# Nanobody substitutions against a carboxymuconolactone decarboxylase family protein

The target was a bacterial protein of the carboxymuconolactone decarboxylase family. Its site was mostly helical, with nonpolar side chains such as F23, L27 and F58 alongside charged ones such as R34, K35 and D66.

Target sequence: MSTDPATPSSPRLNYREASPAAFTAMLALETAVRKTGLDPVLLDLVKLRASQINGCAFCIDMHVSDAKKKGENDRRLHLLPVWREVPHFFTPREQAALAWTESLTLISESHVPDEVYALASKEFSETELTNLTLAVVAINGWNRFSITFRAMPEPLEKQS

Starting nanobody: EVQLLESGGGLVQPGGSLRLSCAASGRTTNFPLRAWFRQAPGKERELVSEISSDGDTDYADSVKGRFTISRDNSKNTLYLQMNSLKPEDTAVYYCNAIAIESIRFSDYWGQGTLVTVSS

Numbering is sequential along each chain, with no antibody scheme applied. All structures and binding outcomes were computed rather than measured. Each mutant was built from, and compared with, the parent, the best design up to that point.

## P32V

P32V in CDR1 gave a large predicted loss. The proline had rested against target L27, and the mutant could not be placed reliably. Valine is also nonpolar, so proline's restraint on the loop may have been what mattered.

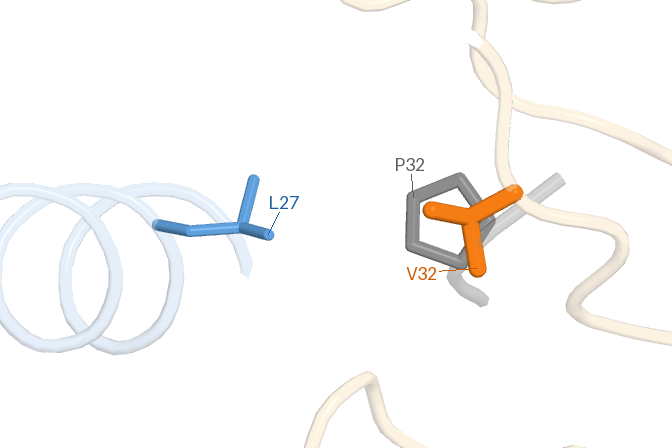
P32V near target L27, with the old side chain gray, the new one orange and target residues blue. Only one of the repeated predictions is pictured each time, with dashes for its possible hydrogen bonds; only those that persist from model to model count as bonds in the text.

## I103L and F105W

This CDR3 pair was predicted to strengthen binding and became the parent. Leucine kept isoleucine's contacts with target Y15 and F58, exchanging F23 for R16. Tryptophan kept phenylalanine's contacts with target E30, M62 and W142 and also reached K47 and H63. Its larger ring plausibly covered more surface, though neither substitution was tested alone.

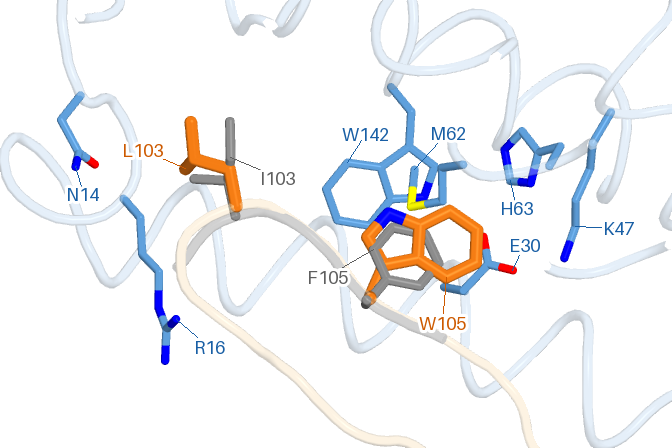
I103L and F105W with target R16, E30, K47, M62, H63 and W142.

## I98K and L103F

These CDR3 substitutions were predicted to destabilize the complex greatly, and no dependable pose emerged. Binder I98 had lain against target R34, which a lysine might repel, while phenylalanine might crowd the space beside target Y15 and F58.

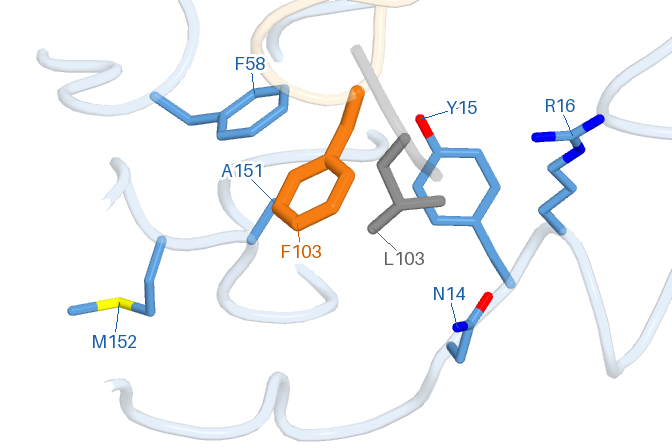
L103F, laid onto the parent's pose, with target Y15, R16 and F58.

## L33W, L103E, S106A and D107L

The mutant was expected to be a much weaker binder and had no reliable placement. It enlarged the CDR1 side chain touching target T31, put charge beside target F58 and removed the hydroxyl bonded to target D66. Binder D107 had only grazed the target. The effects could not be separated.

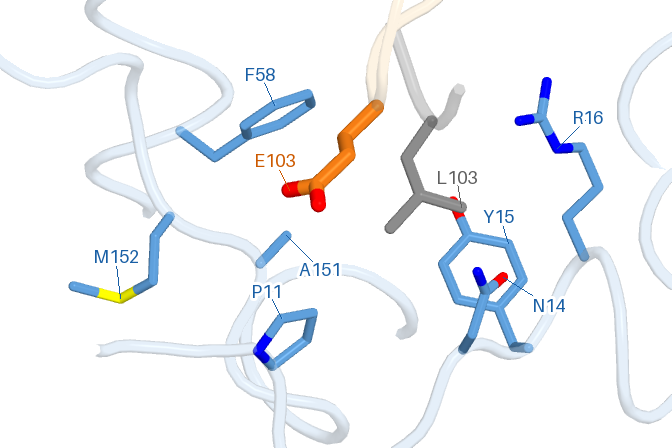
L103E with target Y15, R16 and F58.

## S102H and L103I

A large predicted loss followed, with the binding mode unresolved. Binder S102 had hydrogen-bonded to target R16 through its backbone. Isoleucine had been tolerated at 103 in the starting design, so suspicion fell on the histidine or the combination.

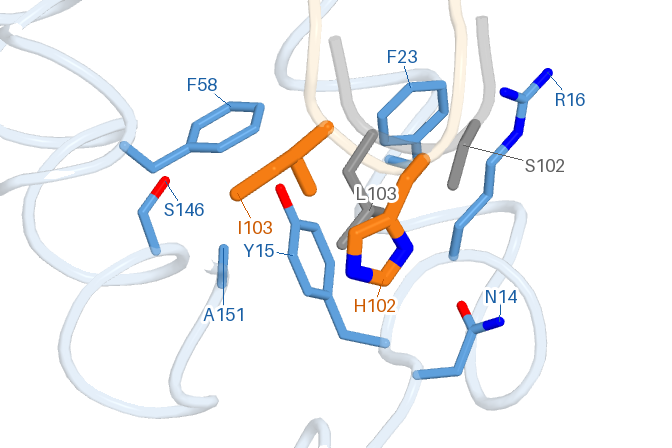
S102H and L103I with target Y15, R16, F23 and F58.

## L33G and L103D

This mutant was predicted to bind far worse. Glycine lost leucine's contact with target T31, although binder I98 picked it up. Aspartate merely brushed target R16 and F58, where leucine had nestled against both and Y15. Stripping away nonpolar surface probably explained the loss.

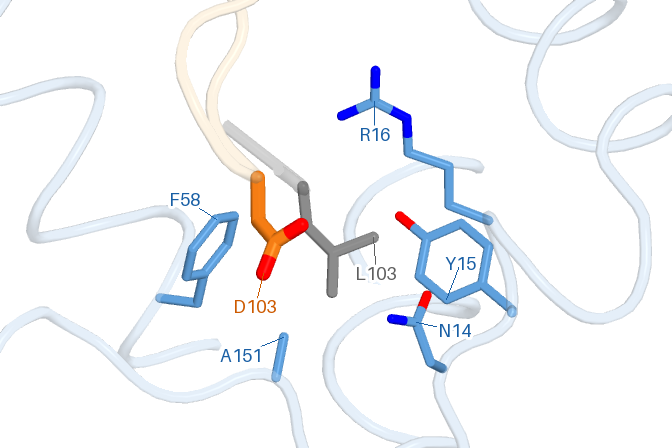
L103D with target Y15, R16 and F58.

## L33I, I98T, I100F and D107L

Together these were predicted to weaken binding, and the pose changed. Binder I33 touched target R34 as well as T31, T98 stayed against R34, and L107 only skimmed it. Binder F100 kept target L27 but traded F23 for E30 and W142, suggesting that the larger ring needed a different fit.

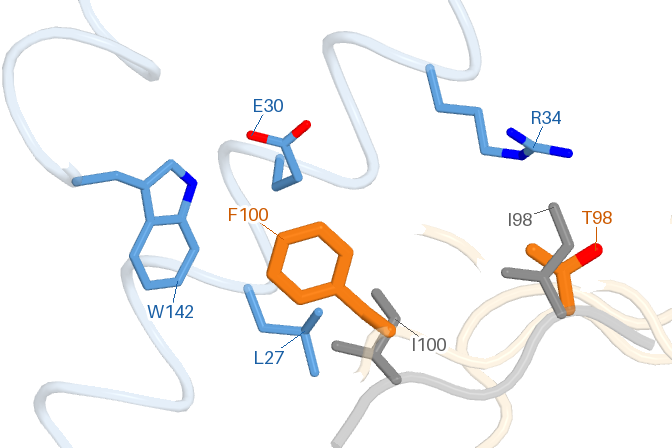
I98T and I100F, with the parent laid onto the new pose, near target L27, E30, R34 and W142.

## E101Y and W105M

The pair produced a large predicted loss, without a trustworthy pose. Binder E101 had scarcely reached target R16, whereas W105 had made extensive contacts. Losing that ring seemed the likelier cause.

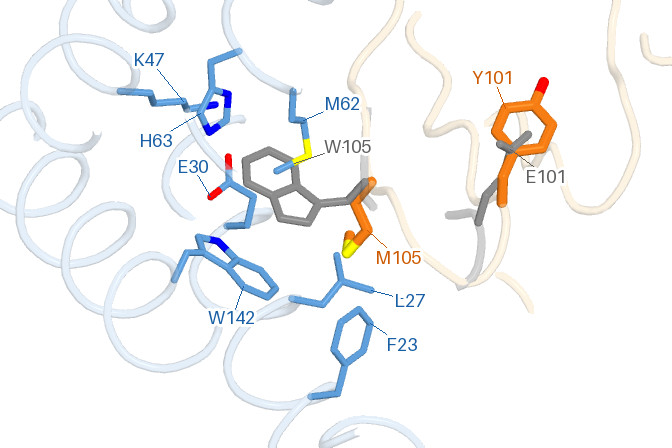
E101Y and W105M, laid onto the parent's pose, with target E30, K47, M62, H63 and W142.

## W105Y

W105Y alone was predicted to destabilize the complex severely, leaving its arrangement uncertain. Tyrosine perhaps could not match tryptophan's reach from target M62 and W142 to K47 and H63. Since phenylalanine had supported a pose in the starting design, the added hydroxyl may also have fitted poorly.

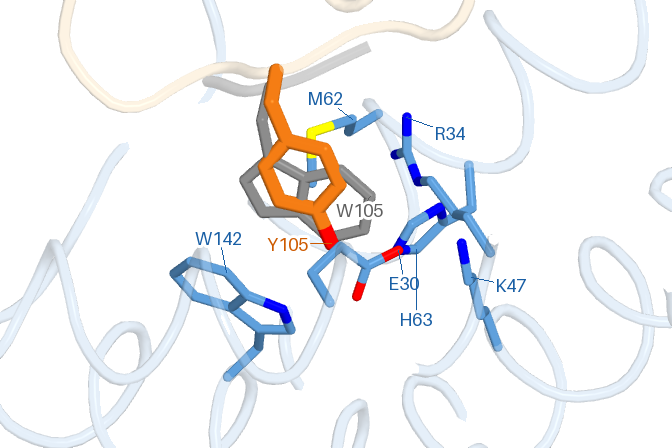
W105Y with target E30, K47, M62, H63 and W142.

## S106D

With S106D, the nanobody was expected to be a weaker binder. Serine's hydrogen bond to target D66 gave way to neighboring negative charges, which probably repelled each other.

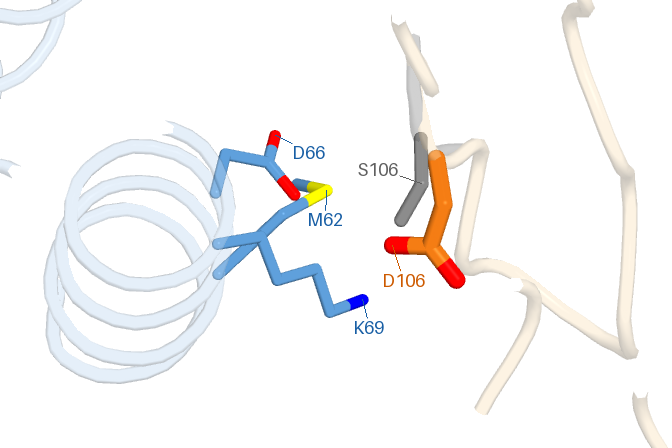
S106D with target M62, D66 and K69.

## N96G and L103F

These CDR3 substitutions were predicted to weaken binding sharply, and no convincing pose was found. Glycine removed the side chain hydrogen-bonded to target R34, and phenylalanine again replaced the leucine beside target Y15 and F58. Either could have been responsible.

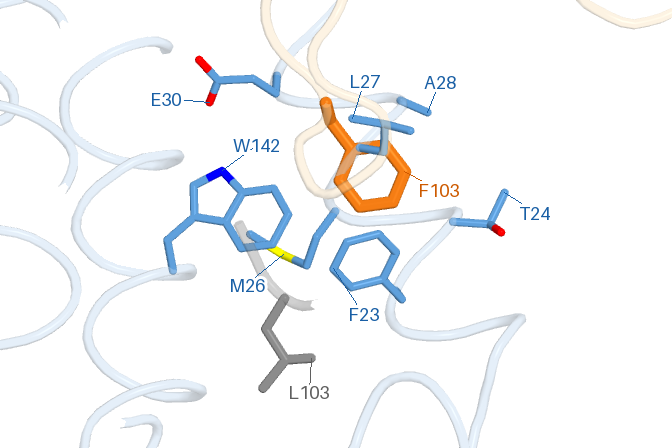
L103F, laid onto the parent's pose, with target F23, L27, E30 and W142.

## I98L

I98L left predicted binding about the same and was not kept. The side chain moved from target R34 to L27, apparently exchanging one nonpolar contact for a comparable one.

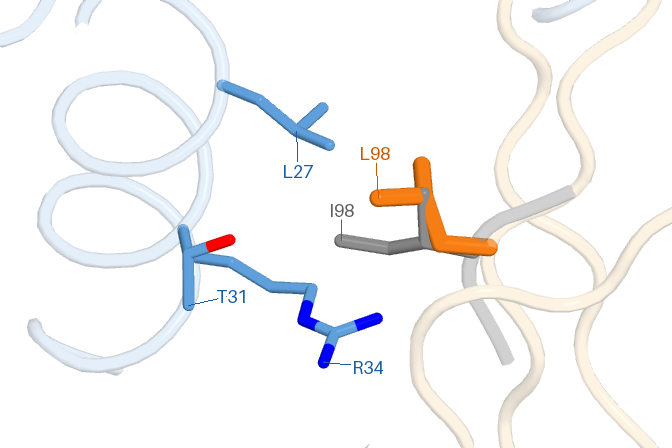
I98L with target L27, T31 and R34.

## S106G

S106G was predicted to bind worse. The hydrogen bond to target D66 vanished, as did the packing of framework F37 and E44 against target R34 and E128. Together with S106D, this suggested that serine's hydroxyl helped seat the nanobody.

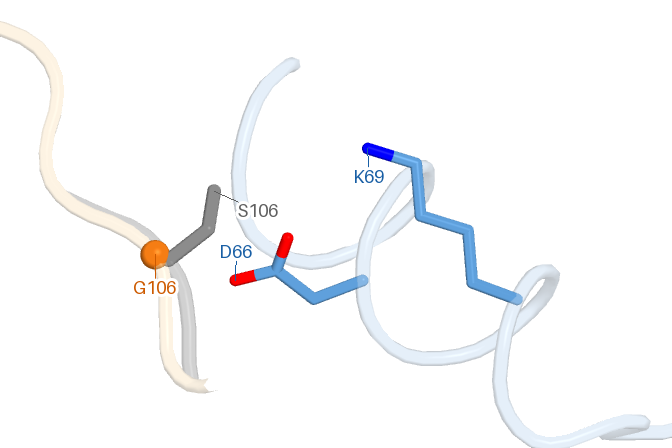
S106G with target D66 and K69.

## I98L, A99V, I100V and S102G

This CDR3 set gave a predicted gain and became the parent. Binder L98 again moved to target L27, while position 99 still made no lasting contact. Binder V100 retained target F23 and L27, and G102 retained the backbone bond to R16. These contacts did not explain the gain, and I98L alone had been neutral.

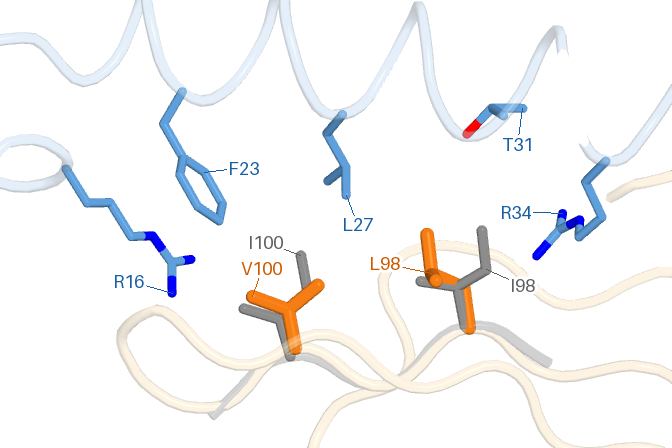
I98L and I100V with target F23, L27, T31 and R34.

## D107F

D107F was predicted to stabilize the complex greatly and was carried forward. In this parent, aspartate had formed a salt bridge with target R34. Phenylalanine instead lay against both R34 and T31, while binder N96 and L98 lost some packing. An aromatic ring can cover arginine's flat head and nonpolar stem, which may have outweighed the lost charge pair.

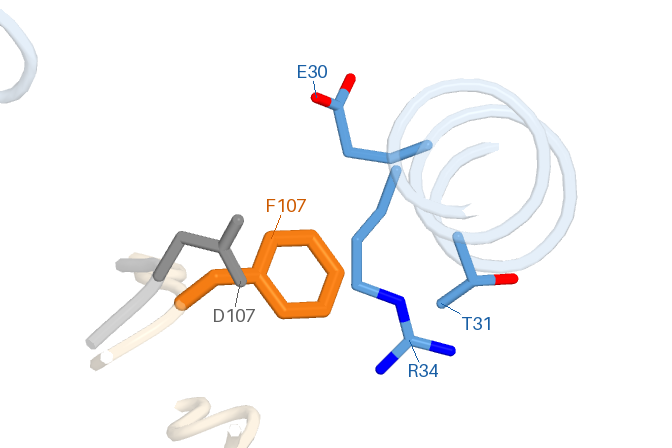
D107F with target E30, T31 and R34.

## T57I and E101S

Predicted binding was essentially unchanged, so the parent stayed. Position 57 in CDR2 had no persistent target contact, and position 101 only grazed target R16, before or after. Both seemed peripheral.

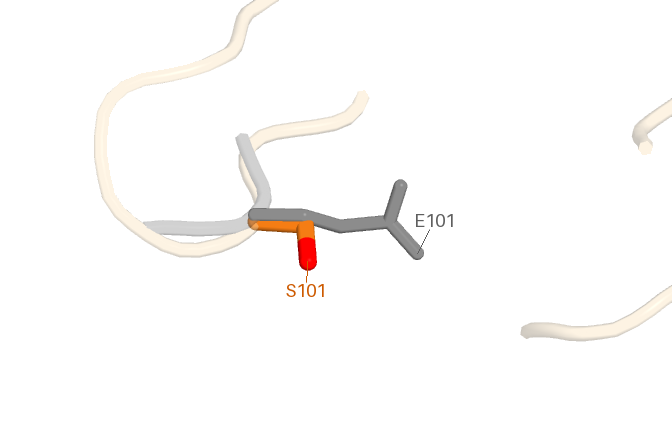
E101S, with no target residue close enough to be drawn.

## D58E, G102L, L103Y and S106D

This mutant was predicted to bind far worse despite new salt bridges, from binder E58 to target K35 and from binder D106 to target K69. Position 102 kept its backbone bond. Tyrosine retained target Y15 and F58 but traded R16 for N14 and A151. Aspartate again sat near target D66, a likely contributor given its predicted cost alone.

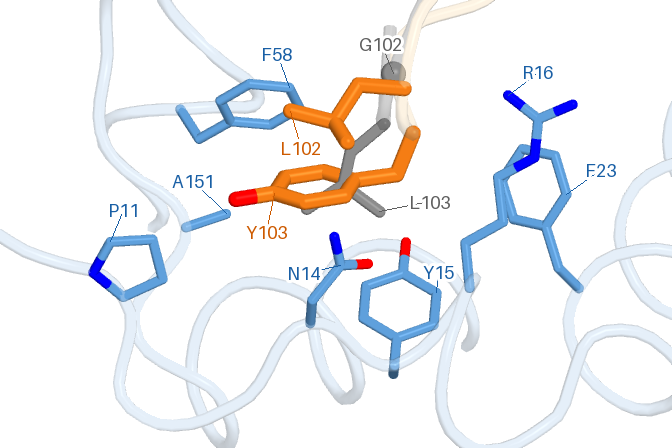
G102L and L103Y with target N14, Y15, R16, F58 and A151.

## The final design

The best design carried I98L, A99V, I100V, S102G, I103L, F105W and D107F, all in CDR3. It had a confidently modelled interface and was expected to be a much stronger binder than the start.

Final nanobody: EVQLLESGGGLVQPGGSLRLSCAASGRTTNFPLRAWFRQAPGKERELVSEISSDGDTDYADSVKGRFTISRDNSKNTLYLQMNSLKPEDTAVYYCNALVVEGLRWSFYWGQGTLVTVSS

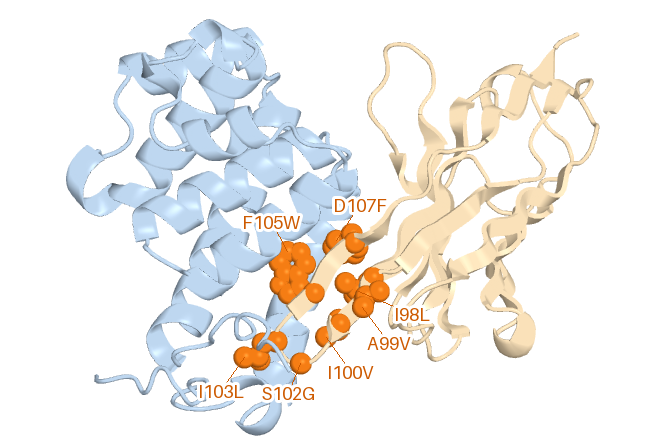
The final complex, with the target pale blue, the binder pale orange and side chains differing from the start as orange spheres.

## What the target wants

The predictions favored an interface carried by CDR3: tryptophan at 105 against target M62, W142 and their neighbors, serine at 106 bonding to target D66, and phenylalanine at 107 over target T31 and R34. With less certainty, they favored leucine at 103 beside target Y15 and F58, valine at 100 against target F23 and L27, and a small residue at 102, whose backbone bonded to target R16.

Binder R104 paired with target D61, and binder E50 with target R34 and K35, though neither was varied. Binder L33 and N96 added packing and a hydrogen bond.

The predictions argued against valine at 32, tyrosine at 105, and aspartate or glycine at 106. Acidic or aromatic residues at 103 also fared badly, but were only tried alongside other substitutions.